# Substitutions in a minibinder against a MarR family regulator

The target is a MarR family winged helix-turn-helix transcriptional regulator from an unclassified Curtobacterium.

Target sequence: MSEPTADDDRTRREDERIDEAIDVVAALTRVEAADAALRSRLRARLGVGGTDLVVLQFIARAEAVGRAVRVKDLTQHVGMTSAATSVILERLEARGHVLREVDPTDRRSKLICLSDTTKTAMQEAVGETQDALRVVLDELGPRDRKRLVGLLDRVVRALELGVPQG

Starting binder sequence: GIDDALELALVLARLAGPESVEMVREQRERRRKGTSKSEKDDWLLVFFNLSEGIQALARRLRRALA

This is the structural model for those sequences.
């Protein structure tokens, strides 16, 4: 019986690494597809388009961390003109997704707030995915969590070094 | 738990940019201080932060593989 040589072992390990890298990329692609499907369901539930959802998500995120949202903040975030942003806000307001409130620090401006009905609808639309993810993450021990975070961090660093942010 | 999800979101947020990183860090800080409004609000925010990071990752992967 013959044993593999050192060169055969190195080649076999390299082939296994390439196969594993292909599998990792495929898994990350499936994660993105699942996220896109979730976003699509959320848009359908709310009766809105893609840019509408971006605006609603921004408002929801800002409110969750206690940040006031003004039209200028949305204009900067979406990279559109002030007029285009106002059209989106008028549509979202008409559909009951956002409210305008007087800015207590500047009575000439308005704060943009997410309606409670819309926030509840968003929470309901993601609720089963939220529950499933919580179960998976609660099953992880500290070592498994560190391993997962570390592996993701390595992928992220590789993508940062190989390709400029665009 | 939710703090584990936030850690994943923070790693991915680097691909989305400094605004995204700051948002995730602020959520973590509010949870640490006990000033979060509710667990449902926190999970919704985690999902939006993860989604932004996942989209950034996907854009980078497509560029790298093209």
């Amino acid at each position: 019986m013959s044993e593999p040589t050192a060169d055969d072992d190195r080649t076999r390990r390299e082939d296994e690494r390439i196969d594993e890298a292909i599998d990792v990329v495929a898994a990350l692609t499936r994660v993105e597809a699942a996220d896109a499907a979730l976003r699509s369901r959320l848009r359908a539930r709310l009766g809105v388009g893609g840019t509408d959802l971006v605006v609603l998500q921004f408002i929801a995120r800002a409110e969750a961390v206690g940040r006031a949202v003004r039209v200028k903040d949305l204009t900067q975030h979406v990279g559109m003109t002030s007029a285009a942003t106002s059209v989106i806000l008028e549509r979202l307001e008409a559909r009951g997704h956002v409210l305008r409130e007087v800015d207590p620090t500047d009575r000439r401006s308005k704060l943009i707030c997410l309606s409670d009905t819309t926030k509840t609808a968003m929470q309901e639309a993601v609720g089963e995915t939220q529950d499933a993810l919580r179960v998976v993450l609660d099953e992880l021990g500290p070592r498994d969590r560190k391993r997962l975070v570390g592996l993701l961090d390595r992928v992220v660093r590789a993508l940062e070094l190989g390709v400029p942010q665009g | 738990g939710i703090d584990d999800a936030l850690e994943l979101a923070l790693v991915l947020a680097r691909l989305a940019g400094p605004e995204s990183v700051e948002m995730v860090r602020e959520q973590r800080e509010r949870r640490r201080k006990g000033t979060s409004k509710s667990e449902k609000d926190d999970w919704l925010l985690v999902f939006f932060n993860l989604s932004e990071g996942i989209q950034a990752l996907a854009r980078r992967l497509r560029r790298a593989l093209a």

All structures and outcomes here are computed predictions, and none has been tested by experiment.

## F47K

The first mutant puts lysine in place of F47, in binder helix 3, whose ring lies against target L38, T129, Q130 and L133. Relative to the starting design, F47K makes the predicted interaction neither stronger nor weaker.

The lysine touches target L38 and V126, and binder E39 gains a salt bridge to target R134. Lysine's long hydrocarbon stem may partly replace the ring, with the new bridge perhaps making up the difference. The starting design remains the running best.

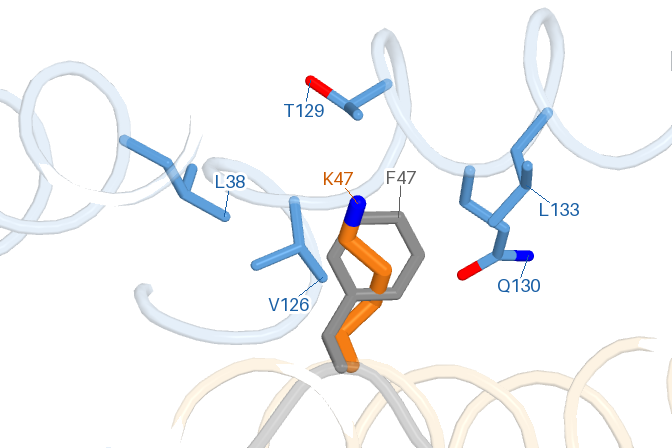
F47K near target L38, V126, T129, Q130 and L133, with the old side chain gray, the new one orange and target residues blue. Only one of the repeated predictions is pictured each time, with dashes for its possible hydrogen bonds; a bond that most other predictions lack is treated as absent in the text.

## L57S

Binder L57, in helix 3, only grazes target L28, V155 and L159. The binder with L57S is predicted to be a weaker hit than the running best.

Serine keeps just a faint contact with target L159. Binder L61 trades target L159 for V25, and binder L8 loses target V149. The leucine probably supports the surrounding hydrophobic packing despite its light contacts, and it stays.

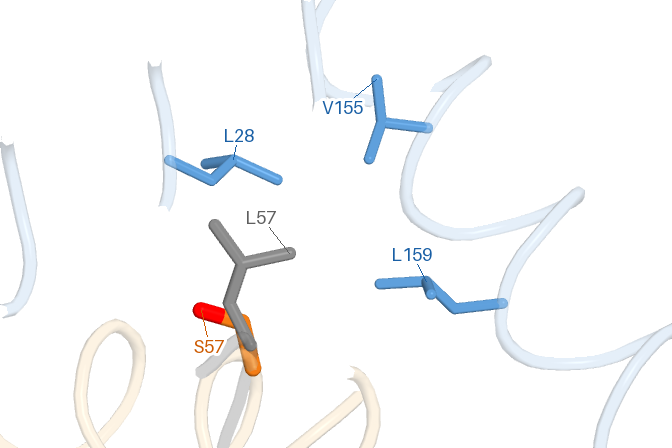
L57S with target L28, V155 and L159.

## N49A

Binder N49, in helix 3, hydrogen-bonds to target R61. The N49A mutant's modelled affinity is higher than that of the running best.

Alanine merely brushes target R61, while binder L45 gains contact with target A60. A plausible reading is that a small, helix-favoring residue helps this stretch settle against the target, outweighing the lost hydrogen bond. N49A is carried forward.

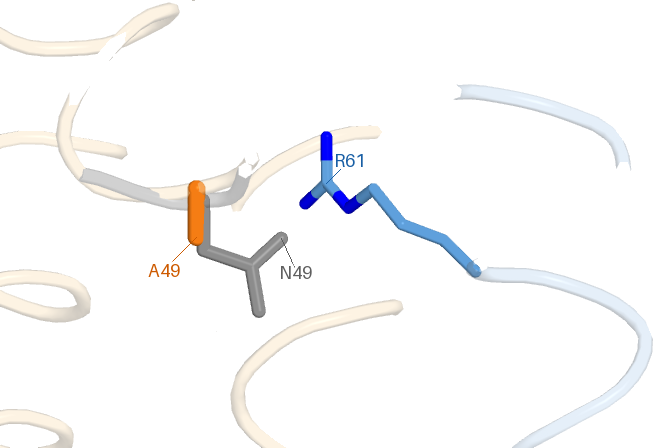
N49A beside target R61.

## F47I

In the running best, binder F47 rests against target T129, Q130 and L133. Against that design, F47I makes the predicted interaction stronger.

Isoleucine keeps target T129 and Q130, gives up L133 and adds V126. A compact, branched side chain may fit this patch better than the ring, without bringing a charge as lysine does. F47I joins N49A in the running best.

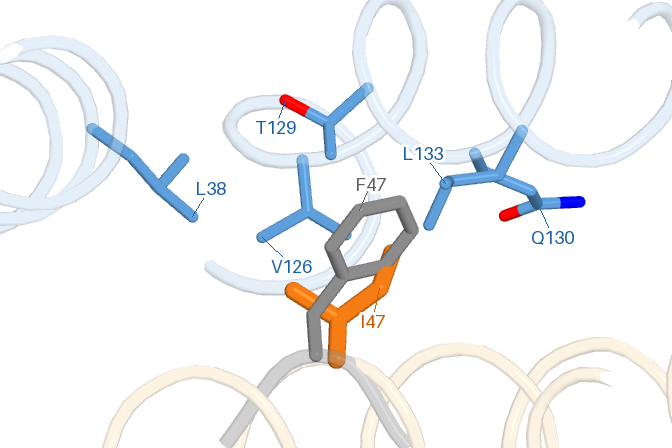
F47I with target L38, V126, T129, Q130 and L133.

## A5L

Binder A5, in helix 1, makes only glancing contact with target L137. With A5L, the binder is computed to be a hit comparable to the running best.

Leucine reaches target L133 and L137, and binder R60 gains a hydrogen bond to the backbone of target L159. However, binder G1 loses its backbone hydrogen bond to target D138, and binder D4 loses target L137. The gains and losses seem to cancel, and alanine stays.

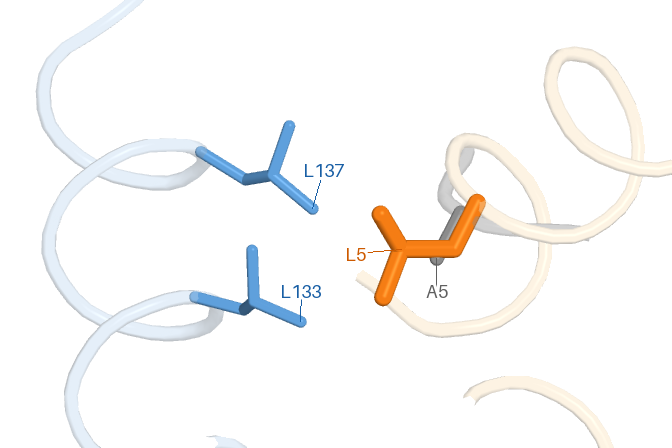
A5L with target L133 and L137.

## R30K

Binder R30, in helix 2, hydrogen-bonds to the backbone of target A64 and leans on V65. The R30K mutant's predicted affinity is about the same as that of the running best.

Lysine lies against both target residues but forms no hydrogen bond, which suggests that the bond contributes little. The substitution is not kept.

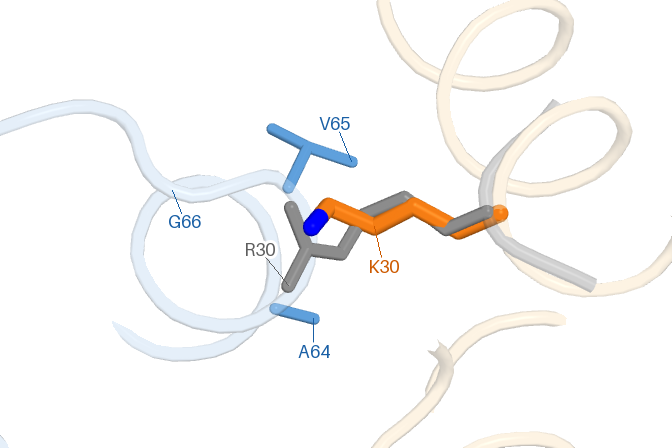
R30K with target A64, V65 and G66.

## R62K

Binder R62, late in helix 3, scarcely reaches target E32. Relative to the running best, R62K leaves the modelled interaction essentially unchanged.

Lysine has no lasting target contact, while binder E22 picks up a contact with target R67. Position 62 is probably too peripheral for this conservative exchange to matter, and arginine remains.

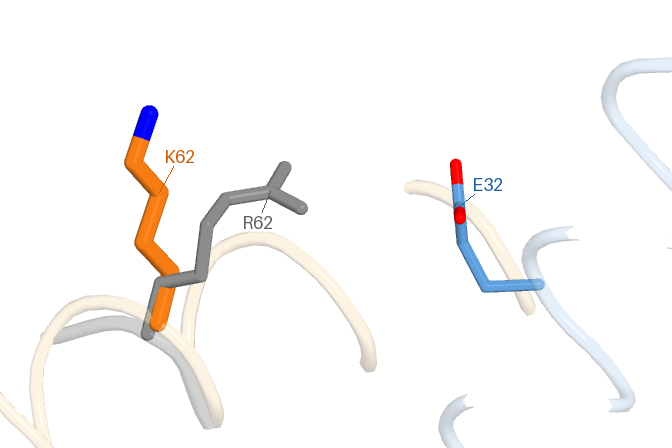
R62K near target E32.

## I47E

Binder I47 sits against target V126, T129 and Q130. The binder with I47E is predicted to be a far weaker hit than the running best.

Glutamate touches target L38 and V126, and binder D4 loses target L137. The likely cost is stripping water from a carboxylate among nonpolar side chains, possibly worsened by nearby target D35. Lysine, tolerated here earlier, has the opposite charge and a longer stem that may keep its tip solvated. Isoleucine is retained.

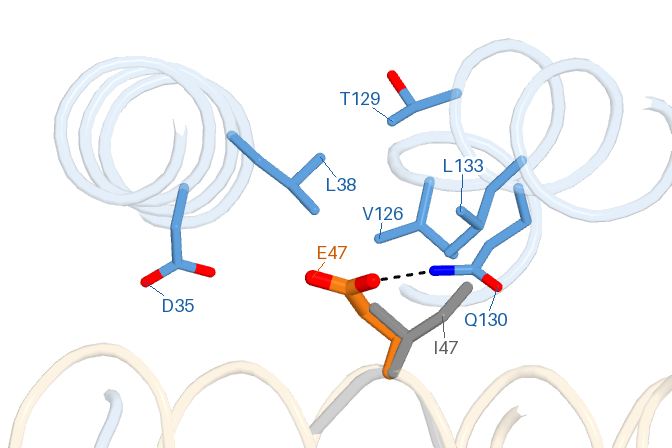
I47E with target D35, L38, V126, T129, Q130 and L133.

## L45F

Binder L45, in helix 3, contacts target R61 and A64. Compared with the running best, the L45F mutant has a higher expected affinity.

Phenylalanine keeps both contacts and extends to target V65. Elsewhere, binder Q27 also meets V65, binder E7 meets target V149, and binder K37 hydrogen-bonds to the backbone of target E63. The broader ring probably covers the end of this target helix more fully and draws its neighbors in. L45F is carried forward with F47I and N49A.

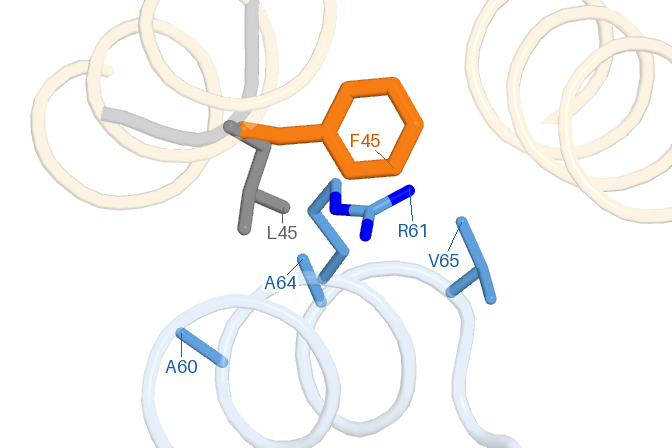
L45F with target A60, R61, A64 and V65.

## R14K

Binder R14, in helix 1, forms salt bridges with target D153 and E160 and lies along V156, E160 and the like-charged R157. R14K makes the predicted interaction neither stronger nor weaker than in the running best.

Lysine retains only the bridge to target D153 and the contact with V156. Losing the attraction to target E160 may be offset by less repulsion from R157. Arginine stays.

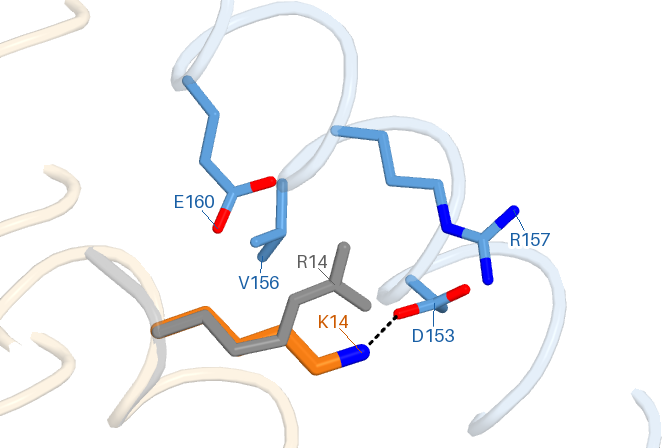
R14K with target D153, V156, R157 and E160.

## K37P

Binder K37, in the loop before helix 3, hydrogen-bonds to the backbone of target E63. The K37P binder is modelled as a hit on a par with the running best.

Proline cannot donate that bond and only skims target A64. The bond may be worth little, or a stiffer loop may compensate. K37P is set aside.

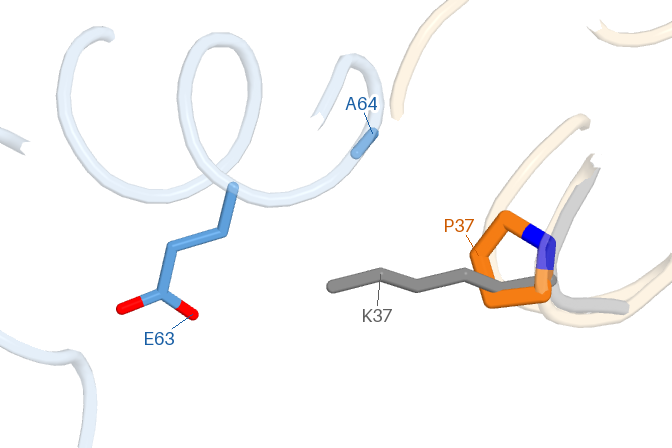
K37P with target E63 and A64.

## S51D

Binder S51, in helix 3, hydrogen-bonds to target D35. The S51D mutant's computed affinity roughly matches that of the running best.

Aspartate gains a salt bridge to target R39 and a hydrogen bond to Q57, but places its negative charge against D35. Binder I47 also loses target Q130. The new attractions plausibly just pay for these costs, and serine is kept.

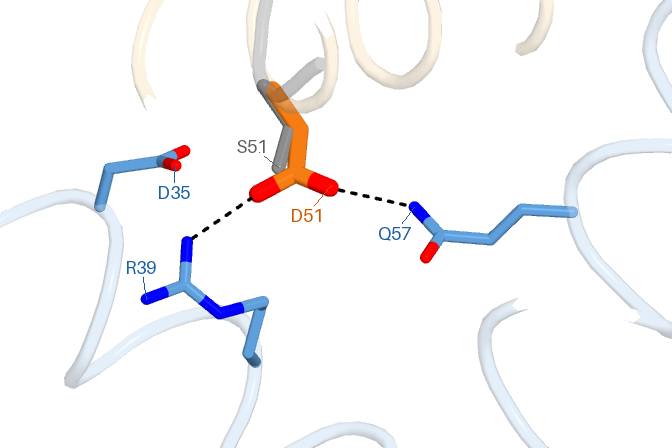
S51D with target D35, R39 and Q57.

## R60K

Binder R60, in helix 3, rests on target L159. Relative to the running best, R60K has little effect on the predicted interaction.

Lysine makes the same contact, which suggests that target L159 engages the hydrocarbon stem common to both residues. The running best is unchanged.

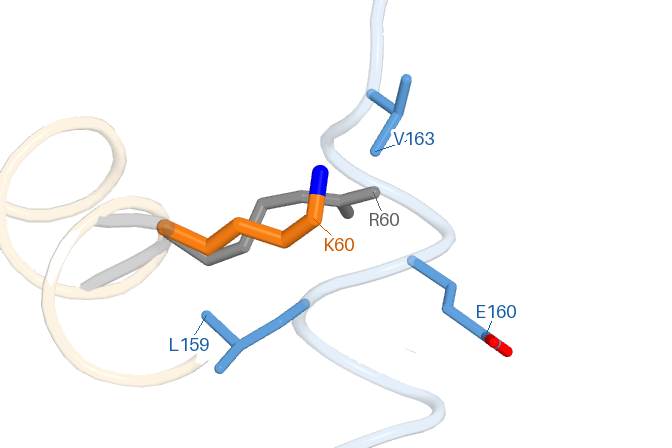
R60K with target L159, E160 and V163.

## D4Y

Binder D4, in helix 1, touches target L137 and forms a salt bridge with R145. The binder with D4Y is expected to be a hit comparable to the running best.

Tyrosine spreads over target L137, L140, R145 and V149 and hydrogen-bonds to the R145 backbone. The wider packing apparently does no more than replace the salt bridge. Aspartate stays.

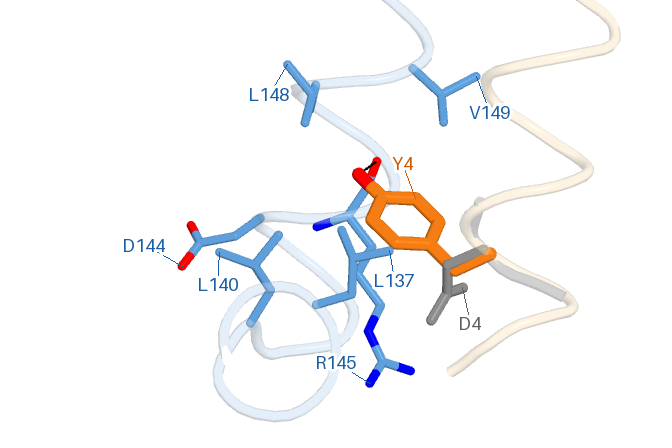
D4Y with target L137, L140, D144, R145, L148 and V149.

## L8I

Binder L8, in helix 1, nestles against target L148, V149 and L152. The L8I mutant's predicted affinity is about level with that of the running best.

Isoleucine makes only light contact with those residues and target L137. The contacts do not explain why this looser fit is tolerated. L8I is not adopted.

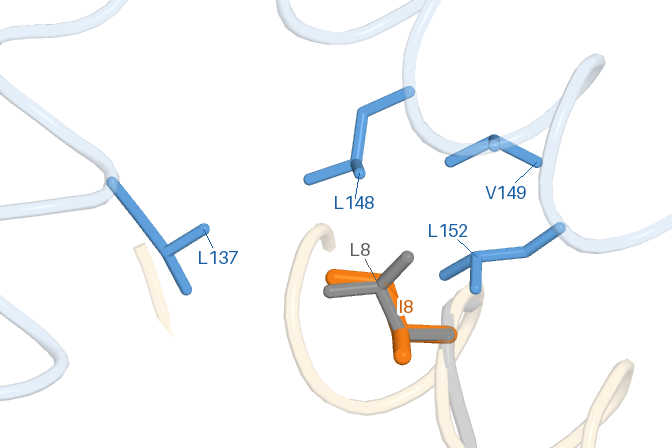
L8I with target L137, L148, V149 and L152.

## L8F

This mutant replaces the same leucine, against target L148, V149 and L152, with an aromatic ring. Relative to the running best, L8F makes the modelled interaction neither stronger nor weaker.

Phenylalanine adds target L137 and R145 but leaves L152. Binder E7 gains a salt bridge to target R145, while binder G1 loses its backbone hydrogen bond to target D138. The ring seems to redistribute contacts without improving the fit, and leucine stays.

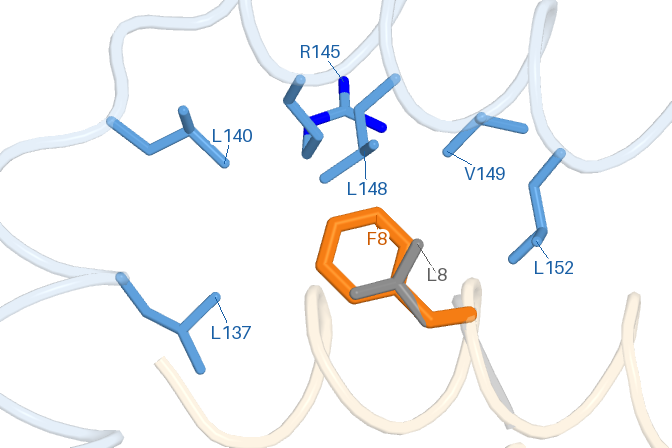
L8F with target L137, L140, R145, L148, V149 and L152.

## What the target wants from a binder

The best design overall is L45F/F47I/N49A. It ranks far above the start in the predictions, and its interface is modelled with confidence.

Final binder sequence: GIDDALELALVLARLAGPESVEMVREQRERRRKGTSKSEKDDWLFVIFALSEGIQALARRLRRALA

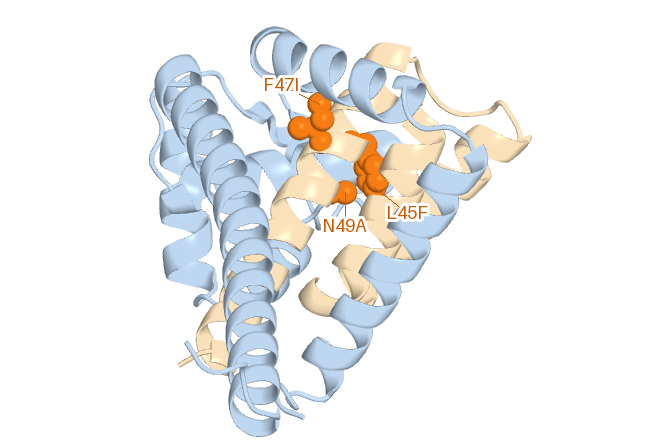
The final complex, with the target pale blue, the binder pale orange and the L45F/F47I/N49A side chains as orange spheres.

The predictions favor a closely fitting nonpolar surface in the middle of binder helix 3. That means an aromatic ring at 45 over target R61, A64 and V65, a branched hydrophobic residue at 47 against target V126, T129 and Q130, and a small residue at 49. They disfavor serine in place of leucine at 57 and, above all, glutamate at 47.

Binder W43, L44, F48, I54 and L61 extend this surface, while binder D41 and E52 pair with target K119 and R61. In helix 1, binder L8, V11, L12 and L15 cover the target's hydrophobic strip from L148 to L159. In helix 2, binder M23 meets target F58, and binder E22 and E26 pair with target R67. Of these positions only 8 is varied, and it accepts leucine, isoleucine or phenylalanine, so the other roles rest on the modelled structure alone.

The substitutions at binder positions 4, 5, 14, 30, 37, 51, 60 and 62 leave predicted binding about the same, even when they add hydrogen bonds or salt bridges. For this target, the predictions favor refining the nonpolar fit of helix 3 over adding polar contacts.